Designing a minibinder against a bacterial biotin ligase

The target is biotin--[biotin carboxyl-carrier protein] ligase from Propionibacteriaceae, possibly a single domain of it: MSVSMWREVRWLDHTGSTNSDVAEEARRGGAEGLVVATLEQRAGRGRMDRTWVAPPGTSLAFSMLLEPRPELPQWGWLSLLAGMAVHAAVDGLATELGRVQLKWPNDVLIDGRKVCGILSERVEHQDGARAVIGIGINVSIGEDQLPVPTATSLRIAGLREDPRELLESVLEHFQPLYEHWQGAGEVRGEYQRRCASIGTPLRIVVDAQRVVEGIGNGVDEYGRLRVATASGIETFAVGDVIHARLAR

The starting binder has 63 residues: SEEERKELIELLRKFTKKQGLSFEKLLARLKEALKTGKINTKGLSEIEAFVLKIFANNFKKAQ

The two are predicted to dock like this:
Amino acid sequence: MSVSMWREVRWLDHTGSTNSDVAEEARRGGAEGLVVATLEQRAGRGRMDRTWVAPPGTSLAFSMLLEPRPELPQWGWLSLLAGMAVHAAVDGLATELGRVQLKWPNDVLIDGRKVCGILSERVEHQDGARAVIGIGINVSIGEDQLPVPTATSLRIAGLREDPRELLESVLEHFQPLYEHWQGAGEVRGEYQRRCASIGTPLRIVVDAQRVVEGIGNGVDEYGRLRVATASGIETFAVGDVIHARLAR
Amino acid sequence: SEEERKELIELLRKFTKKQGLSFEKLLARLKEALKTGKINTKGLSEIEAFVLKIFANNFKKAQ
């Protein structure tokens, strides 16, 4: 299918949260293919009640309205597909191989530092549930403006800083991944080939009281991370993953 | 089970290839660990010792 799924890309001068804007449309029965984008998000949201805030004009924030055909247990794939699309778009800006890495579940790294945040939300409707996928990408934020030293931006990495071209590239990479996933194609194998967490020593922070060490083994049919630990193979649906650096 | 052991061997092969480690060296240490019940990390790097510990424990459970 060569037809774009993106029915409308709506740019706002500012908003509270693009996920909230798209969720409102989804609650009203809005169709798949709406994208709301801004360079100024005033109440951005992240995973685990975290906030996503950046100085105005320095980060691209956008949200996509989706109507996935696969059953709800498969919807964990949506943030992984978004991560693959962002990774492909950002990797296309780099001239040196290996600078841009995908880290399970939804991190994109440049030179080991996080450039992107992804938030997936489900919205109920009488016609069936909708998915809202929010993506934030640090474009021109400077080193002195970063919220944490483990973050980066396209500017800090010396990469092209064009938010509109970046959005178009992400959407172009996302559509074929999404269509393939919906057609029951091989998404698990493709994710495992692209994800830097697979075959890497990991520390997984599950909650305040549990940290698990092991080796990234793969993902299961639902996109959950499989880790070979001292206790055997464990599967994780959520968690903060740290790629461990062990001496050779 | 034999199927689980086969999968673990393939995981070790993939891991050593990605990390630039010797599959044969670590497999030999793994076989020694299973025979003796002891994990010998002498002469191994930090990453090699970590890997040996993980795989030895998983192989014991796959029996």
């Amino acid at each position: 299918m060569s037809v774009s799924m993106w029915r409308e890309v709506r740019w706002l001068d500012h908003t509270g949260s693009t996920n909230s804007d798209v969720a409102e449309e989804a609650r009203r029965g809005g169709a798949e293919g709406l994208v709301v984008a801004t360079l100024e998000q005033r109440a951005g949201r992240g995973r685990m009640d975290r906030t996503w805030v950046a100085p105005p004009g320095t980060s691209l924030a956008f949200s996509m309205l989706l109507e996935p055909r696969p059953e709800l247990p498969q919807w964990g794939w949506l943030s992984l597909l978004a991560g693959m699309a962002v990774h492909a778009a950002v990797d296309g800006l780099a001239t040196e191989l290996g600078r841009v890495q995908l880290k399970w579940p939804n991190d994109v790294l440049i030179d080991g530092r996080k450039v992107c945040g992804i938030l997936s939300e489900r919205v109920e409707h009488q016609d069936g549930a909708r998915a809202v996928i929010g993506i934030g990408i640090n474009v021109s934020i400077g080193e002195d403006q970063l919220p944490v030293p483990t973050a980066t931006s396209l500017r800090i990495a010396g990469l092209r800083e064009d938010p509109r071209e970046l959005l178009e590239s992400v959407l172009e990479h996302f559509q074929p991944l999404y269509e393939h996933w919906q057609g029951a194609g091989e998404v698990r194998g493709e994710y495992q080939r692209r994800c830097a967490s697979i075959g890497t020593p990991l520390r997984i922070v599950v909650d305040a009281q549990r940290v698990v060490e092991g080796i990234g083994n793969g993902v299961d049919e639902y996109g959950r991370l499989r880790v070979a630990t001292a206790s055997g193979i464990e599967t994780f649906a959520v968690g903060d993953v740290i790629h461990a650096r062990l001496a050779r | 089970s034999e199927e689980e052991r086969k999968e673990l061997i393939e995981l070790l092969r993939k891991f050593t290839k990605k990390q630039g480690l010797s599959f044969e060296k670590l497999l030999a240490r793994l076989k020694e660990a299973l025979k003796t019940g002891k994990i010998n990390t002498k002469g191994l790097s930090e990453i090699e010792a970590f890997v040996l510990k993980i795989f030895a424990n998983n192989f014991k459970k796959a029996q």

The site consists of target strands bearing G199 to P201, E213 to N217, R226, A228 and I233, and loops that include A196, I198, T229 to G232 and L246 to R248. The binder meets it with helix 1, helix 3 and the loop before helix 3. Every structure and every verdict on binding here comes from computation, not measurement. In each mutant, the changed positions are the binder's, and the residues they touch are the target's.

1. F50Y alters a helix 3 ring that lies against P201, G214, I215 and L246. The mutant ranks worse than the start. The tyrosine keeps those contacts and adds a hydrogen bond to the G214 backbone, while binder I54 shifts from A230 toward G214. That bond may not repay the cost of putting a hydroxyl in a largely nonpolar patch.

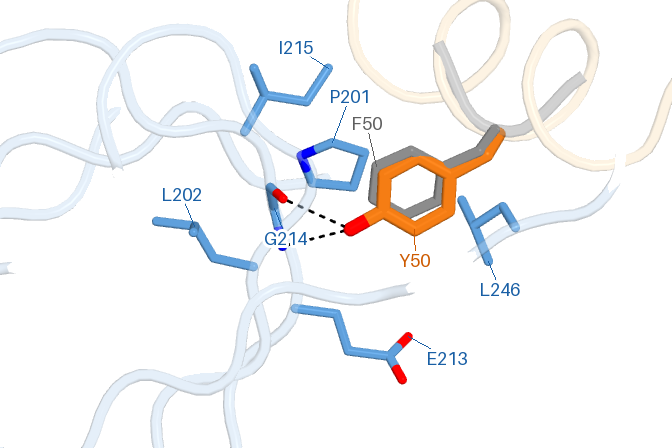
F50Y near target P201, G214, I215 and L246, with the old side chain gray, the new one orange and target residues blue. Throughout, dashed lines are the polar contacts of just the one model drawn; the discussion ignores those that don't recur across predictions.

2. I54Q replaces a helix 3 residue that rests on I215, A228, T229 and A230. Predicted affinity decreases sharply, and the model finds no reliable placement for the binder. A polar amide probably suits this hydrophobic surface poorly.

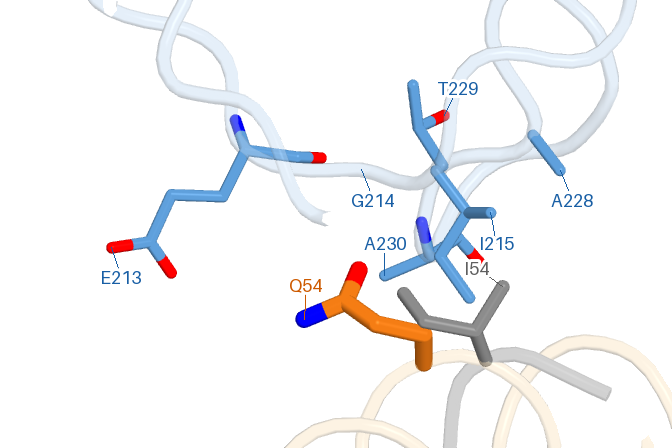
I54Q with target I215 and A228 to A230.

3. L11H and K18H both fall in helix 1, where L11 touches N217, and K18 lies on G199 and hydrogen-bonds to T200 and the backbones of A196 and I198. This pair ranks far worse, with no dependable bound structure. Histidine lacks both leucine's nonpolar character and lysine's reach, so either change could be responsible.

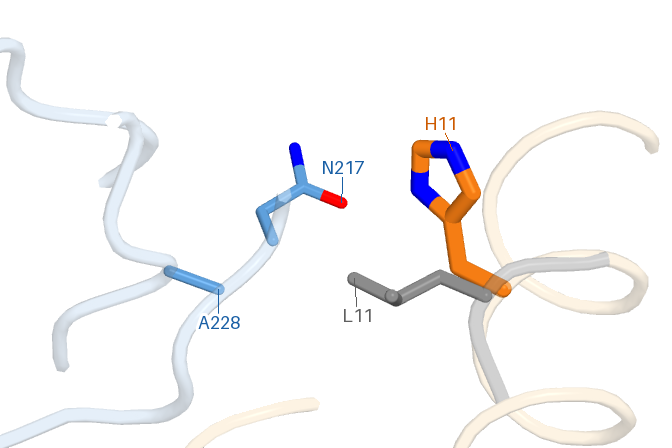
L11H, overlaid on the earlier design's pose, with target N217 and A228.

4. K14L in helix 1 comes with L44M in the loop; neither old residue touches the target consistently. Predicted affinity increases, and the mutant becomes the running best. L14 now lies against G199, binder E7 gains a hydrogen bond to N217, and M44 stays off the interface. Leucine plausibly covers the backbone that glycine leaves exposed, though the changes are not tested apart.

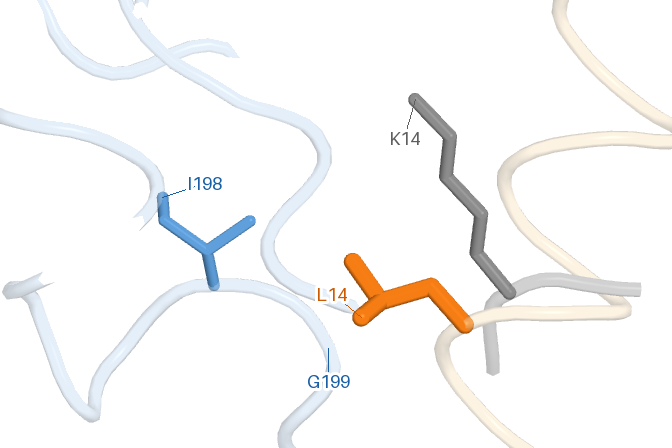
K14L with target I198 and G199.

5. Q19A in helix 1 joins N57D and K61D in helix 3. Q19 hydrogen-bonds to the G199 backbone, N57 grazes A230, and K61 touches S231 and bonds to its backbone. The result ranks far below the running best, and its binding geometry is uncertain. Lost hydrogen bond donors or added negative charge might explain this.

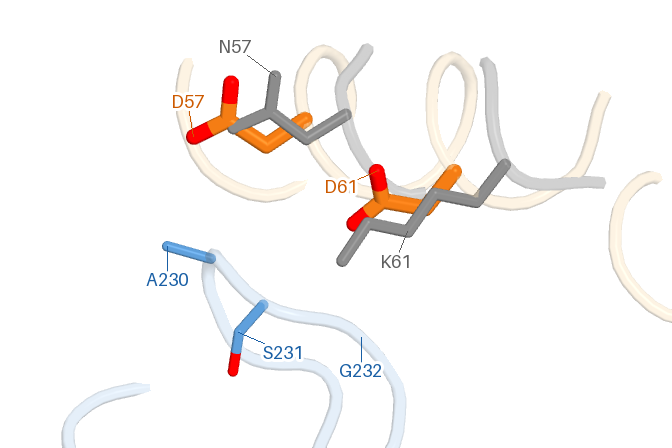
K61D and N57D with target A230, S231 and G232.

6. L11E, E46R and I47M are made together. L11 touches I215 and N217. Early in helix 3, E46 and I47 lie along L246 and A247, both hydrogen-bonding to the A247 backbone, and I47 also reaches R248. A large decrease in predicted affinity follows, without a trustworthy pose. Charge at position 11 and an arginine close to target R248 are both suspects.

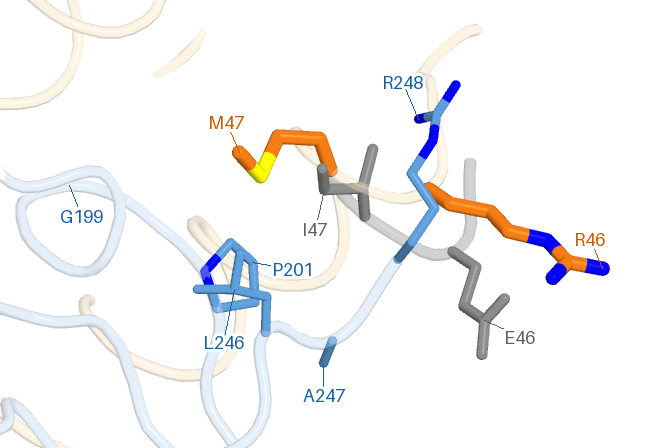
I47M and E46R with target P201 and L246 to R248.

7. L14F, S45Y and I47Y put rings in place of residues that touch G199, R248 and the L246 to R248 stretch, respectively. The mutant ranks far worse. F14 touches I198 and G199, Y45 only brushes R248, and Y47 keeps its neighbors but loses the backbone bond to A247. Binder E46 loses its own main-chain bond there and its contact with L246. Despite new hydrogen bonds from binder N57 and N58, the added bulk may displace this end of helix 3.

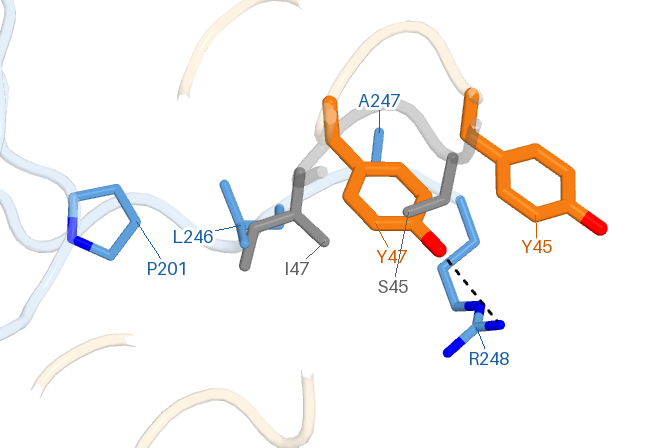
I47Y and S45Y with target P201 and L246 to R248.

8. I47M on its own changes the residue lying along L246 to R248 and bonded to the A247 backbone. Predicted affinity is essentially unchanged, and the running best stands. M47 trades those contacts for P201, with small gains and losses elsewhere. Since methionine is tolerated, the drop in mutant 6 probably involves L11E or E46R.

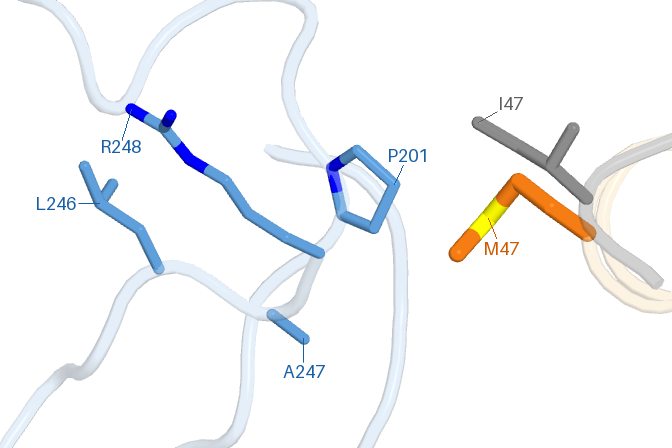
I47M with target P201 and L246 to R248.

9. L27Y in helix 2 accompanies N57Y and F59M in helix 3. Of the old residues, only N57 meets the target, grazing A230. The combination ranks better and becomes the running best. Y57 spreads across A230, S231 and G232, while Y27 and M59 make no lasting contact. Binder I54 gains G214, and binder E7 loses its bonds to N217 and R226. A flat ring may suit this loop of small residues, but the other changes could contribute.

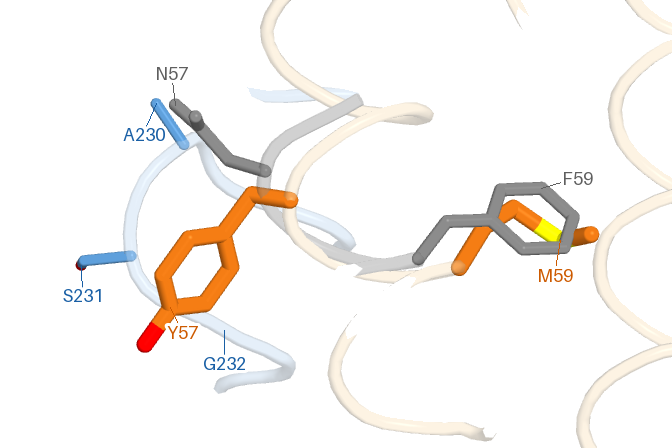
N57Y and F59M with target A230 to G232.

10. L11F, E46M and F50V alter the contacts with I215 and N217, with L246 and A247, and with the patch around P201 and G214, respectively. Predicted affinity decreases greatly, and no convincing complex emerges. Valine probably leaves a gap where the ring sat, although the other changes cloud that reading.

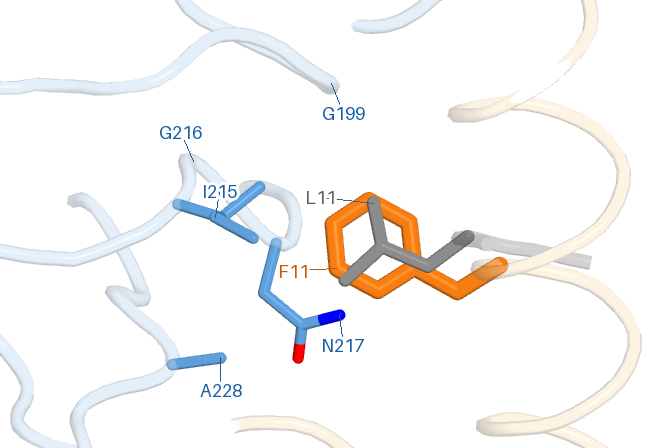
L11F with target I215, G216, N217 and A228.

11. Q19L, I47V and Y57D come next. Q19 now lightly touches G199 to P201 and R248, I47 lines L246 to R248, and Y57 covers A230 to G232. This set ranks much worse, leaving the binder's position unresolved. Shrinking the side chains at 47 and 57 may remove too much contact surface.

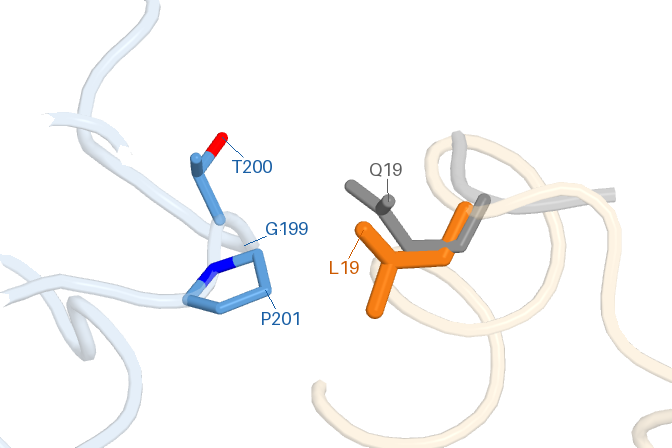
Q19L, overlaid on the earlier design's pose, with target G199 to P201.

12. F50L, I54P and Y57H run along the face of helix 3 that covers P201, G214, I215, L246 and A228 to G232. Predicted affinity decreases steeply, with no credible pose. Proline probably distorts the helix, and the smaller residues at 50 and 57 may add to the loss.

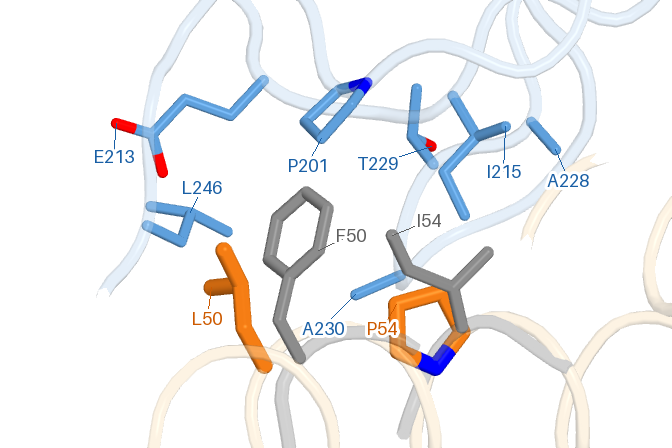
I54P and F50L, overlaid on the earlier design's pose, with target P201, I215, A228 to A230 and L246.

13. L14V shortens the helix 1 side chain that now touches I198 and G199. It ranks worse. Valine makes no consistent target contact, which suggests that leucine's reach matters, though valine is also a poorer helix former.

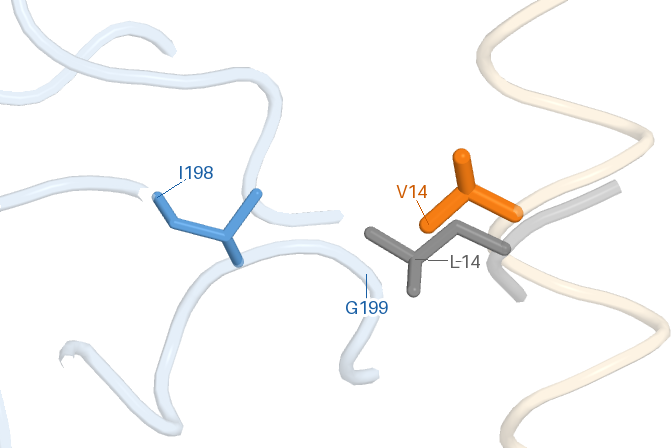
L14V with target I198 and G199.

14. Y57D alone replaces the ring covering A230 to G232. Predicted affinity decreases. Aspartate merely brushes A230, and binder I54 loses G214. Binder E7 regains its bonds to N217 and R226, and binder K61 bonds to S231, but these apparently cannot make up for the ring.

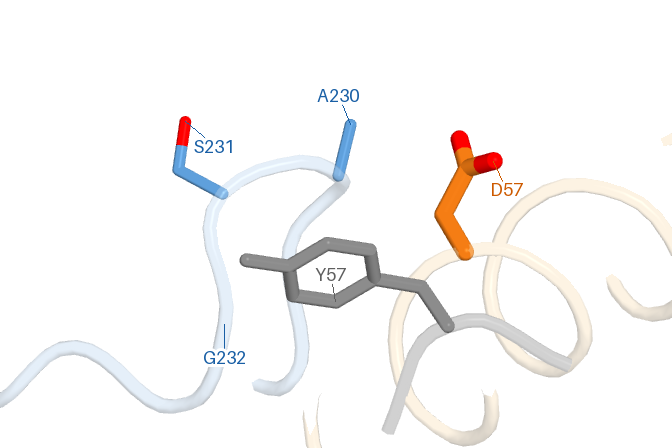
Y57D with target A230 to G232.

15. V51G removes a helix 3 side chain that touches I215. The mutant ranks better and becomes the running best. G51 hardly meets I215, binder K18 loses its bond to T200, and binder I54 loses G214. The contacts do not explain the gain.

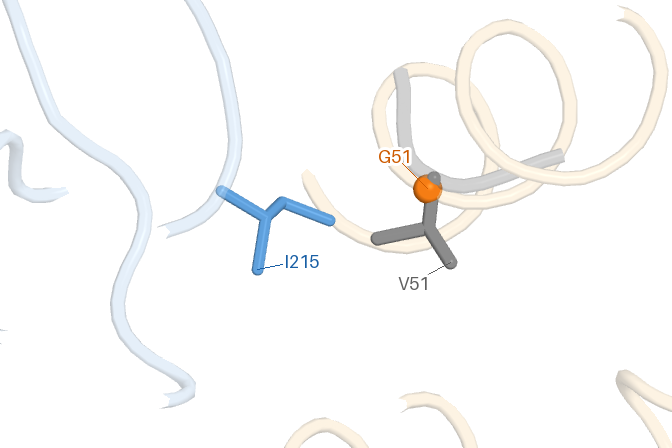
V51G with target I215.

Mutant 15 is the overall best. It carries K14L, L27Y, L44M, V51G, N57Y and F59M, ranks far better than the start, and has a confidently predicted interface. Its sequence is: SEEERKELIELLRLFTKKQGLSFEKLYARLKEALKTGKINTKGMSEIEAFGLKIFAYNMKKAQ

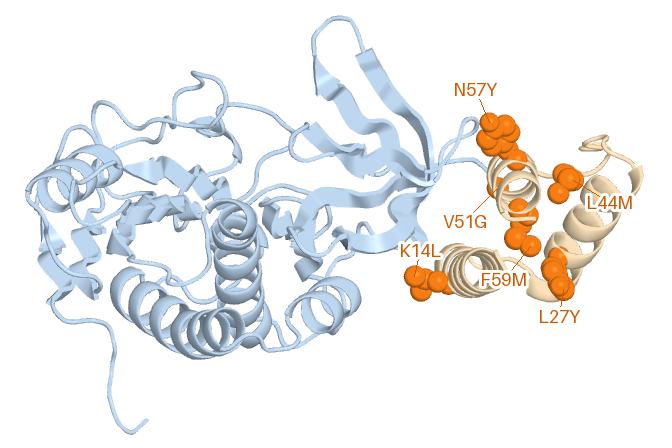
The final complex, target pale blue and binder pale orange, with side chains that differ from the start shown as orange spheres.

For this target, the predictions favor a nonpolar binder face over P201, I215, A228 and L246, built on phenylalanine at 50 and isoleucine at 54 and flanked by L11, F15 and F55. They favor leucine at 14 against target I198 and G199, tyrosine at 57 across the A230 to G232 loop, and glycine over valine at 51. Position 47 accepts isoleucine or methionine. Binder K18, Q19, E46 and N58 hydrogen-bond to the target backbone and seem worth keeping, although none is tested alone.

The predictions disfavor a hydroxyl on the ring at 50, a polar amide at 54, valine at 14 and aspartate at 57. More tentatively, since the evidence comes from combined changes, they argue against replacing L11, shrinking F50, putting proline in helix 3 or crowding positions 45 and 47 with rings.